Scientist: The target is PaREP2b from Thermoproteaceae, possibly a single domain of it: MRPPVKAVWTSRRKTPDGYYVVVLGLYAKEALGVEAKPAGRFYIYKTKSWQEVLRLINKARELGLDVRT

The starting antibody Fv, numbered sequentially along each chain, is: VH: QVQLQESGPGLVKPSETLSLTCTVSGSSIEDDLFHWVRQPPGKGLEGLGVILINGFTEYNSALMSRVTISKDNSKSQVSLKMSSLTAADTAVYYCARFSVKDDELVWGQGTTVTVSS VL: DIQMTQSPSSLSASLGDRVTISCSASQGVRKGLNWYQQKPDGTVKLLIYYTSSLQSGVPSRFSGSGSGTDYTLTISSLQPEDIATYYCQQTYYDNGTFGGGTKLEIK

Predicted starting complex, target first:
Amino acid sequence: MRPPVKAVWTSRRKTPDGYYVVVLGLYAKEALGVEAKPAGRFYIYKTKSWQEVLRLINKARELGLDVRT
Amino acid sequence: QVQLQESGPGLVKPSETLSLTCTVSGSSIEDDLFHWVRQPPGKGLEGLGVILINGFTEYNSALMSRVTISKDNSKSQVSLKMSSLTAADTAVYYCARFSVKDDELVWGQGTTVTVSS
Amino acid sequence: DIQMTQSPSSLSASLGDRVTISCSASQGVRKGLNWYQQKPDGTVKLLIYYTSSLQSGVPSRFSGSGSGTDYTLTISSLQPEDIATYYCQQTYYDNGTFGGGTKLEIK
């Protein structure tokens, strides 16, 4: 049995239109309870708030998700 | 208008390394995520791997020893390298781009690779 | 490895028919299921993600449903431009396995 995709990926860099981007596997998306757009087998969450990104990163680590920056 | 175009050698010999390029025109790709997917003749789609925004990769586990995906933001290009080719690697190869700006996943037109002596 | 089985592998239907295509997973995929359309010229686009969410610009005659291991794509009234091969893809486990495809033809 293959494990669920648990990855969360993000960086400090904003897109030109001012968004921070968080890339999520489906398991991570559901565990964090966020709405995100499909990007193939991954989901994209974006926000203008670095504090929201930090909240998601901290929650993801608390849940044992694989967080990469 | 943004366009994706795969390009590569067309014909490659067994045991050689395949090099493909997916070129994006009309947009930067720094914030984009890319998939490579292939389709052997008369068969279904097979994912090869993905490259994420800052260059992190995940590969199809059946192929990961032979596949490398890289992204060159300055050239707006994503590359696929696949070593140790056999006839079973004959396929149409697609790149697919998720544009974070546009919230849109778009597939390229595909490029045909034939592995034959 | 997770197996994705599509049925039927091909079908013919008349314009205006309701068409249903099935996708079965060897393990539950928790609604992580996308549908793609591949036109005869080889072009591919996303139709539906997360089982039932319609991608922007996709006609409302397309719909998806399912849970656990069993998922369906429905075309409520078949149009000429719907001639294509349809693929499901599970997005819950790594590798993102695709189904074998369903080729749809118009009678």
């Amino acid at each position: 049995m293959r494990p669920p995709v648990k990855a969360v990926w993000t960086s400090r860099r904003k897109t030109p239109d001012g968004y921070y981007v968080v890339v999520l596997g489906l398991y991570a998306k559901e565990a964090l309870g966020v709405e995100a757009k499909p990007a193939g087998r991954f989901y994209i969450y974006k926000t203008k708030s670095w504090q929201e990104v930090l909240r998601l990163i901290n929650k993801a680590r608390e849940l044992g998700l694989d967080v990469r920056t | 208008q943004v366009q994706l175009q795969e390009s590569g050698p067309g014909l490659v010999k067994p045991s050689e390394t395949l090099s493909l390029t997916c070129t994006v025109s009309g947009s930067s790709i720094e914030d984009d995520l890319f998939h490579w997917v292939r389709q052997p003749p008369g068969k279904g789609l097979e994912g090869l791997g993905v490259i994420l925004i800052n260059g992190f990769t995940e590969y199809n586990s059946a192929l990961m020893s032979r596949v490398t995906i890289s992204k060159d933001n300055s050239k707006s290009q994503v590359s696929l390298k696949m070593s140790s080719l056999t006839a079973a690697d004959t396929a149409v190869y697609y790149c697919a781009r998720f544009s974070v700006k546009d919230d849109e996943l778009v597939w390229g037109q595909g490029t045909t690779v034939t592995v034959s002596s | 490895d997770i197996q994705m089985t599509q049925s039927p592998s091909s079908l013919s239907a008349s314009l205006g028919d309701r068409v249903t295509i099935s996708c079965s997973a060897s393990q539950g995929v928790r609604k992580g299921l996308n549908w793609y359309q591949q036109k005869p010229d080889g072009t591919v686009k996303l139709l539906i993600y997360y089982t039932s969410s319609l991608q922007s610009g996709v006609p409302s005659r397309f719909s998806g449903s399912g849970s656990g291991t069993d998922y369906t794509l429905t075309i409520s009234s078949l149009q000429p431009e719907d001639i294509a091969t349809y693929y499901c893809q599970q997005t819950y486990y790594d590798n993102g396995t695709f189904g074998g495809g369903t080729k749809l033809e118009i009678k």

Colleague: Every effect on binding here is estimated from computed structures and is untested by experiment.

Scientist: Would ordering heavy I53L give me a better binder than I have now?

Colleague: Yes, a better binder is predicted, and it becomes the reference. In CDR-H2, isoleucine lies against target W9 and V21, while leucine keeps only V21. The contacts don't explain the gain.

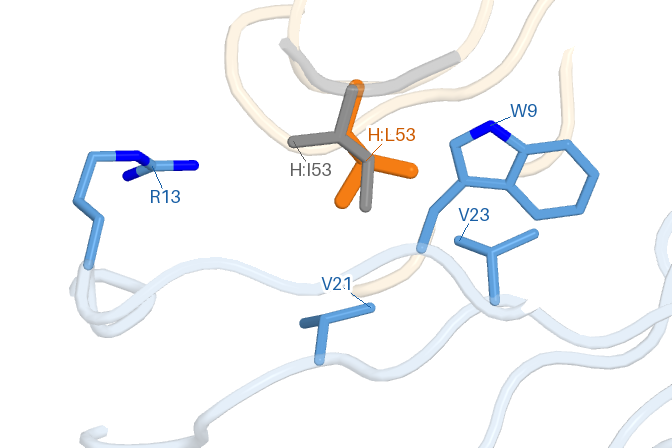
Heavy I53L near target W9, R13, V21 and V23, with the old side chain gray, the new one orange and target residues blue. These views use one predicted model apiece and draw its polar contacts as dashes; the text follows the consensus of the predictions, so the two can differ.

Scientist: Where does heavy F98M stand relative to the reference?

Colleague: Far behind in predicted binding. The CDR-H3 phenylalanine covers target K37, P38, A39 and I44, but methionine reaches only A39, and heavy D103 loses its salt bridge to target K46. A flexible chain seems a poor substitute for a broad ring here.

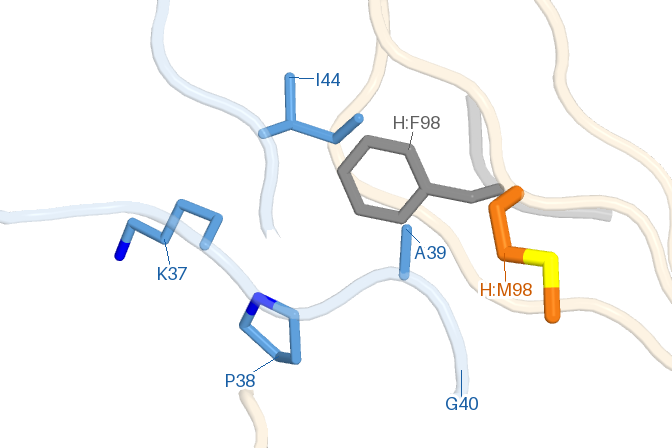
Heavy F98M with target K37, P38, A39, G40 and I44.

Scientist: Is binding worse or better with light Y49F/N95K?

Colleague: Neither; it is predicted to be unchanged, so the reference stays. Framework position 49 rests on target P38 with either ring, suggesting the hydroxyl is dispensable. Position 95 in CDR-L3 only grazes the target before and after.

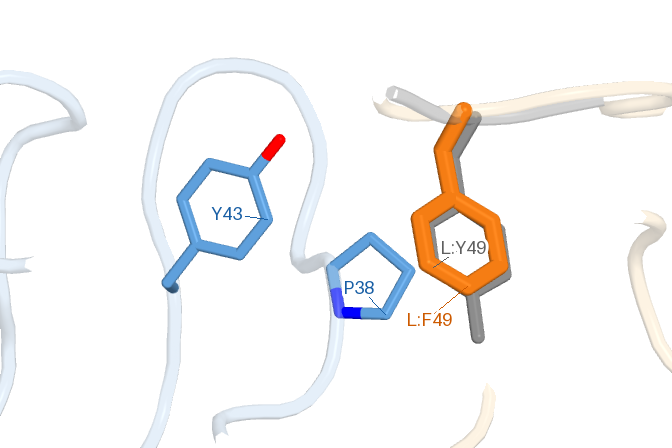
Light Y49F with target P38 and Y43.

Scientist: Is binding impaired by light T91V?

Colleague: No, the model preserves it, though the change isn't kept. Threonine and valine are similar in shape, and both lie against target R41 from CDR-L3. A hydrogen bond from light D94 to R41, involving the backbone, disappears at no apparent cost.

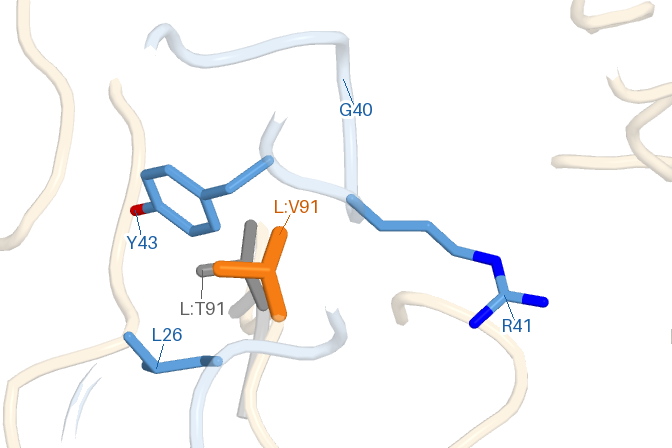
Light T91V with target L26, G40, R41 and Y43.

Scientist: Which way does heavy K101D with light G32F/Y49L shift affinity?

Colleague: Sharply downward, by prediction. The variant can't be placed reliably on the target, so its contacts are unknown. In the reference, heavy K101 brushes target K46, light G32 brushes target L26, and light Y49 sits on target P38. A bulky ring replacing glycine could crowd the interface, but the three changes can't be separated.

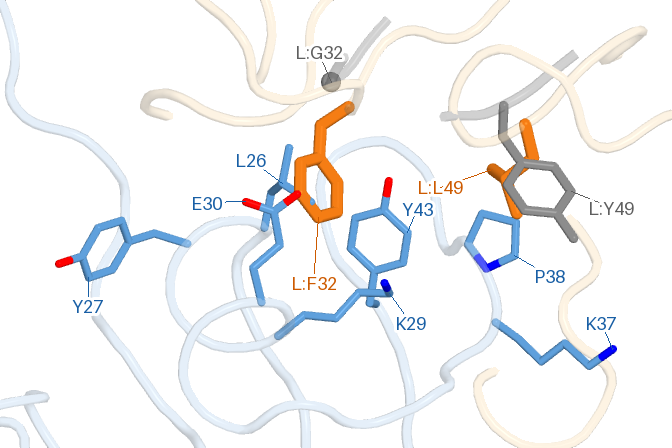
Light G32F/Y49L laid onto the earlier design's pose, with target L26, Y27, K29, E30, K37, P38 and Y43.

Scientist: Would heavy F56N give me a better binder?

Colleague: No, an equivalent one is expected, and the reference holds. The CDR-H2 phenylalanine contacts target W9 and R68, whereas asparagine hardly reaches W9. A new hydrogen bond from light N95 to target R2 may partly compensate, or the ring may contribute little.

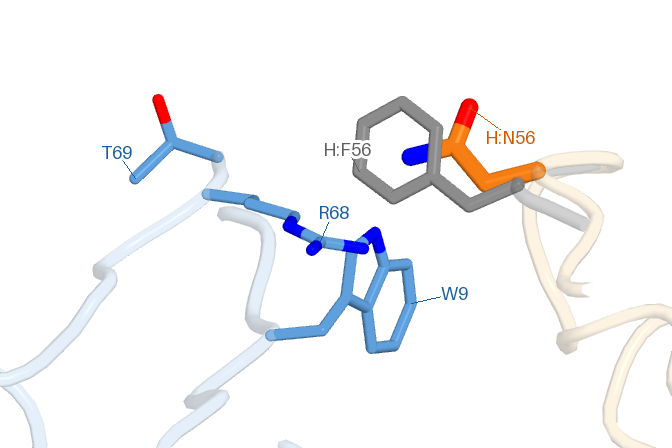
Heavy F56N with target W9, R68 and T69.

Scientist: How does heavy N54E/F56N compare with the reference?

Colleague: It is far ahead in predicted binding and becomes the reference. Heavy N54 has no stable contact in the previous reference, but glutamate hydrogen-bonds to target S11 and forms a salt bridge with target R13. Heavy N56 rests on target W9. Since F56N alone is neutral, the longer, negatively charged side chain at 54 probably drives the gain, though it may need N56 beside it.

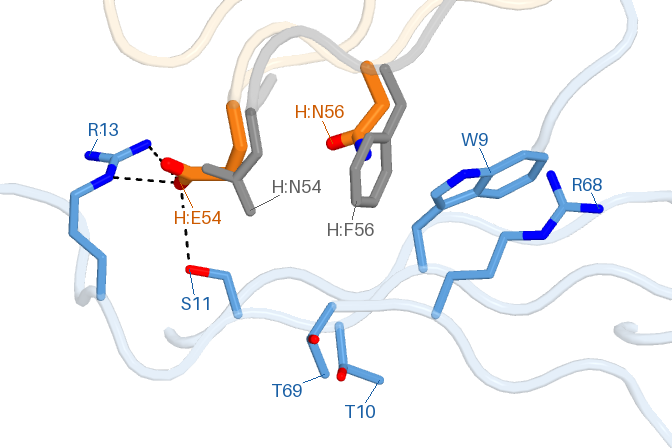
Heavy N54E/F56N with target W9, T10, S11, R13, R68 and T69.

Scientist: Does light D94E make binding worse or better?

Colleague: Neither, the prediction says, so it isn't adopted. In this reference the CDR-L3 aspartate only skims the target, while the longer glutamate forms a salt bridge with target R2. That arginine is near the chain's end, where mobility and water may make a charge pair worth little.

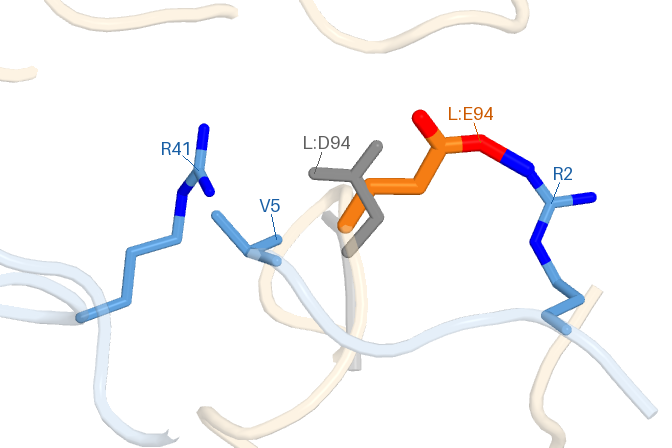
Light D94E with target R2, V5 and R41.

Scientist: Does light Y49N/Y93L impair binding?

Colleague: Yes, it is predicted to be impaired. Asparagine at 49 still meets target P38, but leucine at 93 in CDR-L3 gives up the tyrosine's packing against target R2 and P4. That lost surface is a plausible cause, although removing the ring at 49 could also matter.

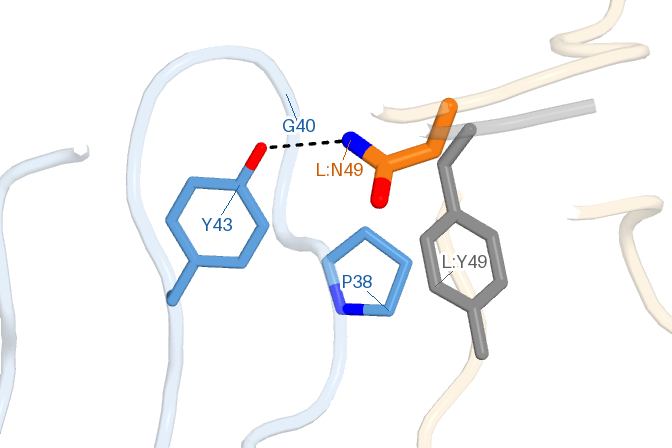
Light Y49N with target P38, G40 and Y43.

Scientist: Predict the direction in which heavy L33A/V50K/E58D shifts affinity.

Colleague: Downward; affinity likely drops a great deal, and no dependable binding arrangement emerges. In the reference, heavy V50 contacts target F42, and heavy E58 lies on target W9 and F42 while pairing with R68. Lysine could bury a charge, aspartate could fall short of R68, and alanine could leave a gap near target V23 and I44. None can be singled out.

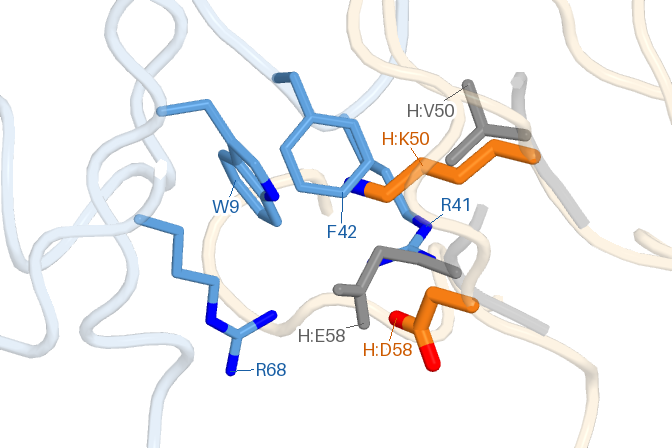
Heavy V50K/E58D laid onto the earlier design's pose, with target W9, R41, F42 and R68.

Scientist: Would I get a better binder by ordering heavy E58Y?

Colleague: No, a much worse one is predicted. Tyrosine keeps this CDR-H2 position against target W9 and F42 but can't form the salt bridge to R68. Heavy E30 also loses its bridge to target R13. Packing alone seems insufficient at 58, which points to the glutamate's charge.

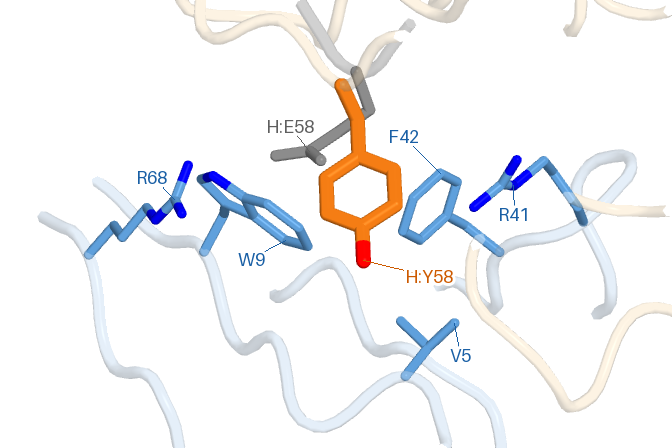
Heavy E58Y with target V5, W9, R41, F42 and R68.

Scientist: Where does heavy E30I stand?

Colleague: Level with the reference in modeled binding, so the glutamate stays. This CDR-H1 position trades its salt bridge with target R13 for a backbone hydrogen bond and still packs against it. With heavy E54 available to pair with R13, the charge at 30 may be redundant.

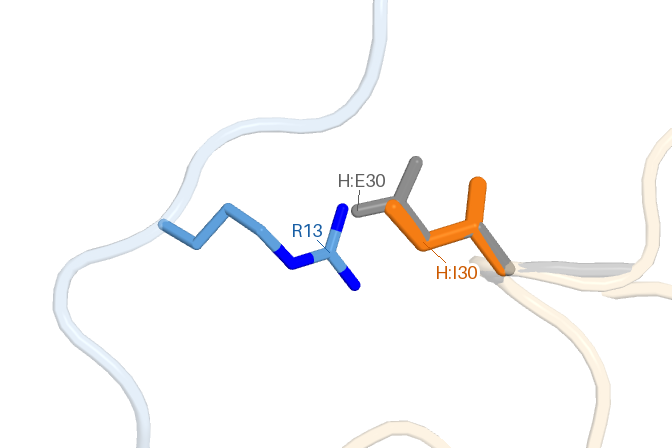
Heavy E30I with target R13.

Scientist: Is binding better or worse with light Q55E/Y92R?

Colleague: Much worse, as computed. The CDR-L3 tyrosine at 92 spans target P4, L26 and Y27, and arginine retains only L26. Light Y50 also stops packing against target E30. New salt bridges, from light E55 to target K37 and light R30 to target E30, don't make up the difference. Losing the ring on that hydrophobic patch is the likelier cause, though this trial doesn't isolate it.

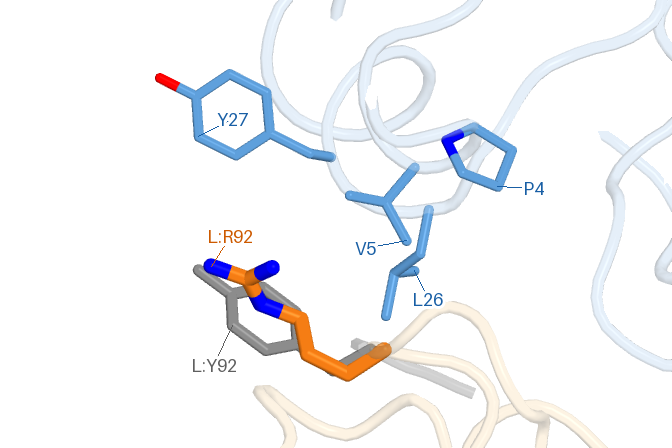
Light Y92R with target P4, V5, L26 and Y27.

Scientist: Is binding impaired by heavy L33F/L53W?

Colleague: Yes, severely, according to the prediction. Phenylalanine at 33 in CDR-H1 presses on target V23 and I44, which leucine only brushes, and tryptophan at 53 adds target R13 to V21. However, heavy D31 leaves target T15 and heavy V100 leaves target V21. The extra bulk may displace neighboring loops, but either change could be responsible.

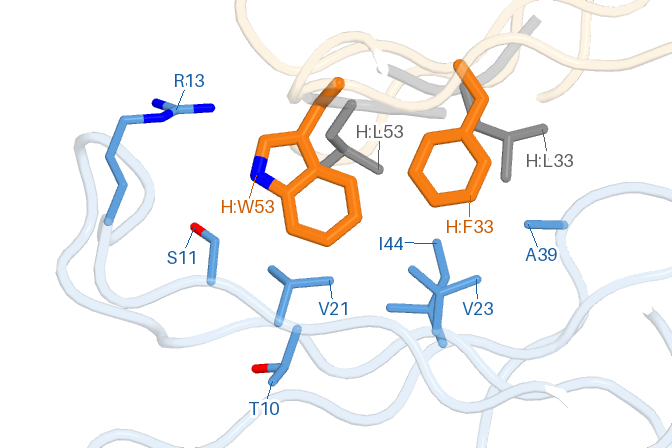
Heavy L33F/L53W with target T10, S11, R13, V21, V23, A39 and I44.

Scientist: Which way does affinity move with heavy L53G/F98Y and light T91V?

Colleague: Upward; affinity likely rises, and this becomes the reference. Tyrosine at heavy 98 keeps the ring's contacts with target K37, P38, A39 and I44, and light V91 stays on target R41. Glycine at heavy 53 gives up target V21, while heavy L33 now settles against target V23, F42 and I44, perhaps because there is more room. T91V is neutral on an earlier reference, which points toward the heavy changes without separating them.

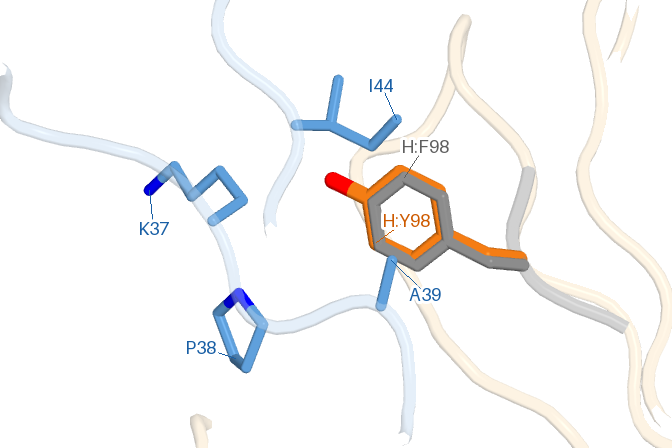
Heavy F98Y with target K37, P38, A39 and I44.

Scientist: Which design is best overall?

Colleague: That one, which carries heavy I53G/N54E/F56N/F98Y and light T91V. It has a confidently modeled interface and is predicted to bind far better than the start.

Its sequence is: VH: QVQLQESGPGLVKPSETLSLTCTVSGSSIEDDLFHWVRQPPGKGLEGLGVILGEGNTEYNSALMSRVTISKDNSKSQVSLKMSSLTAADTAVYYCARYSVKDDELVWGQGTTVTVSS VL: DIQMTQSPSSLSASLGDRVTISCSASQGVRKGLNWYQQKPDGTVKLLIYYTSSLQSGVPSRFSGSGSGTDYTLTISSLQPEDIATYYCQQVYYDNGTFGGGTKLEIK

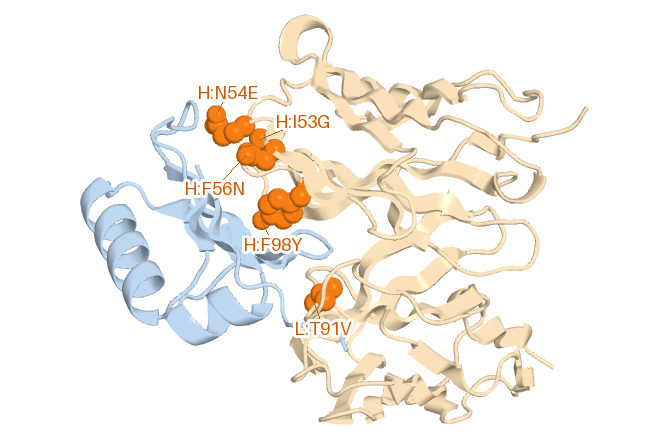
The whole final complex, with the target pale blue, the binder pale orange and side chains that differ from the start as orange spheres.

Scientist: What does this target want from a binder?

Colleague: The predictions favor glutamate at heavy 54, reaching target S11 and R13, and at heavy 58, reaching target R68. They favor an aromatic ring at heavy 98 over target K37, P38, A39 and I44. Less certainly, they favor tyrosines at light 92 and 93 around target P4, and moderately sized hydrophobic residues at heavy 33 and 50 near target F42.

Heavy 30 and 56 and light 91 and 94 tolerate the substitutions tried, and heavy 53 can do without a side chain. The predictions argue against removing the key rings, neutralizing heavy 58, or enlarging heavy 33 and 53 together. An extra salt bridge doesn't guarantee a gain, especially when aromatic packing is lost alongside it.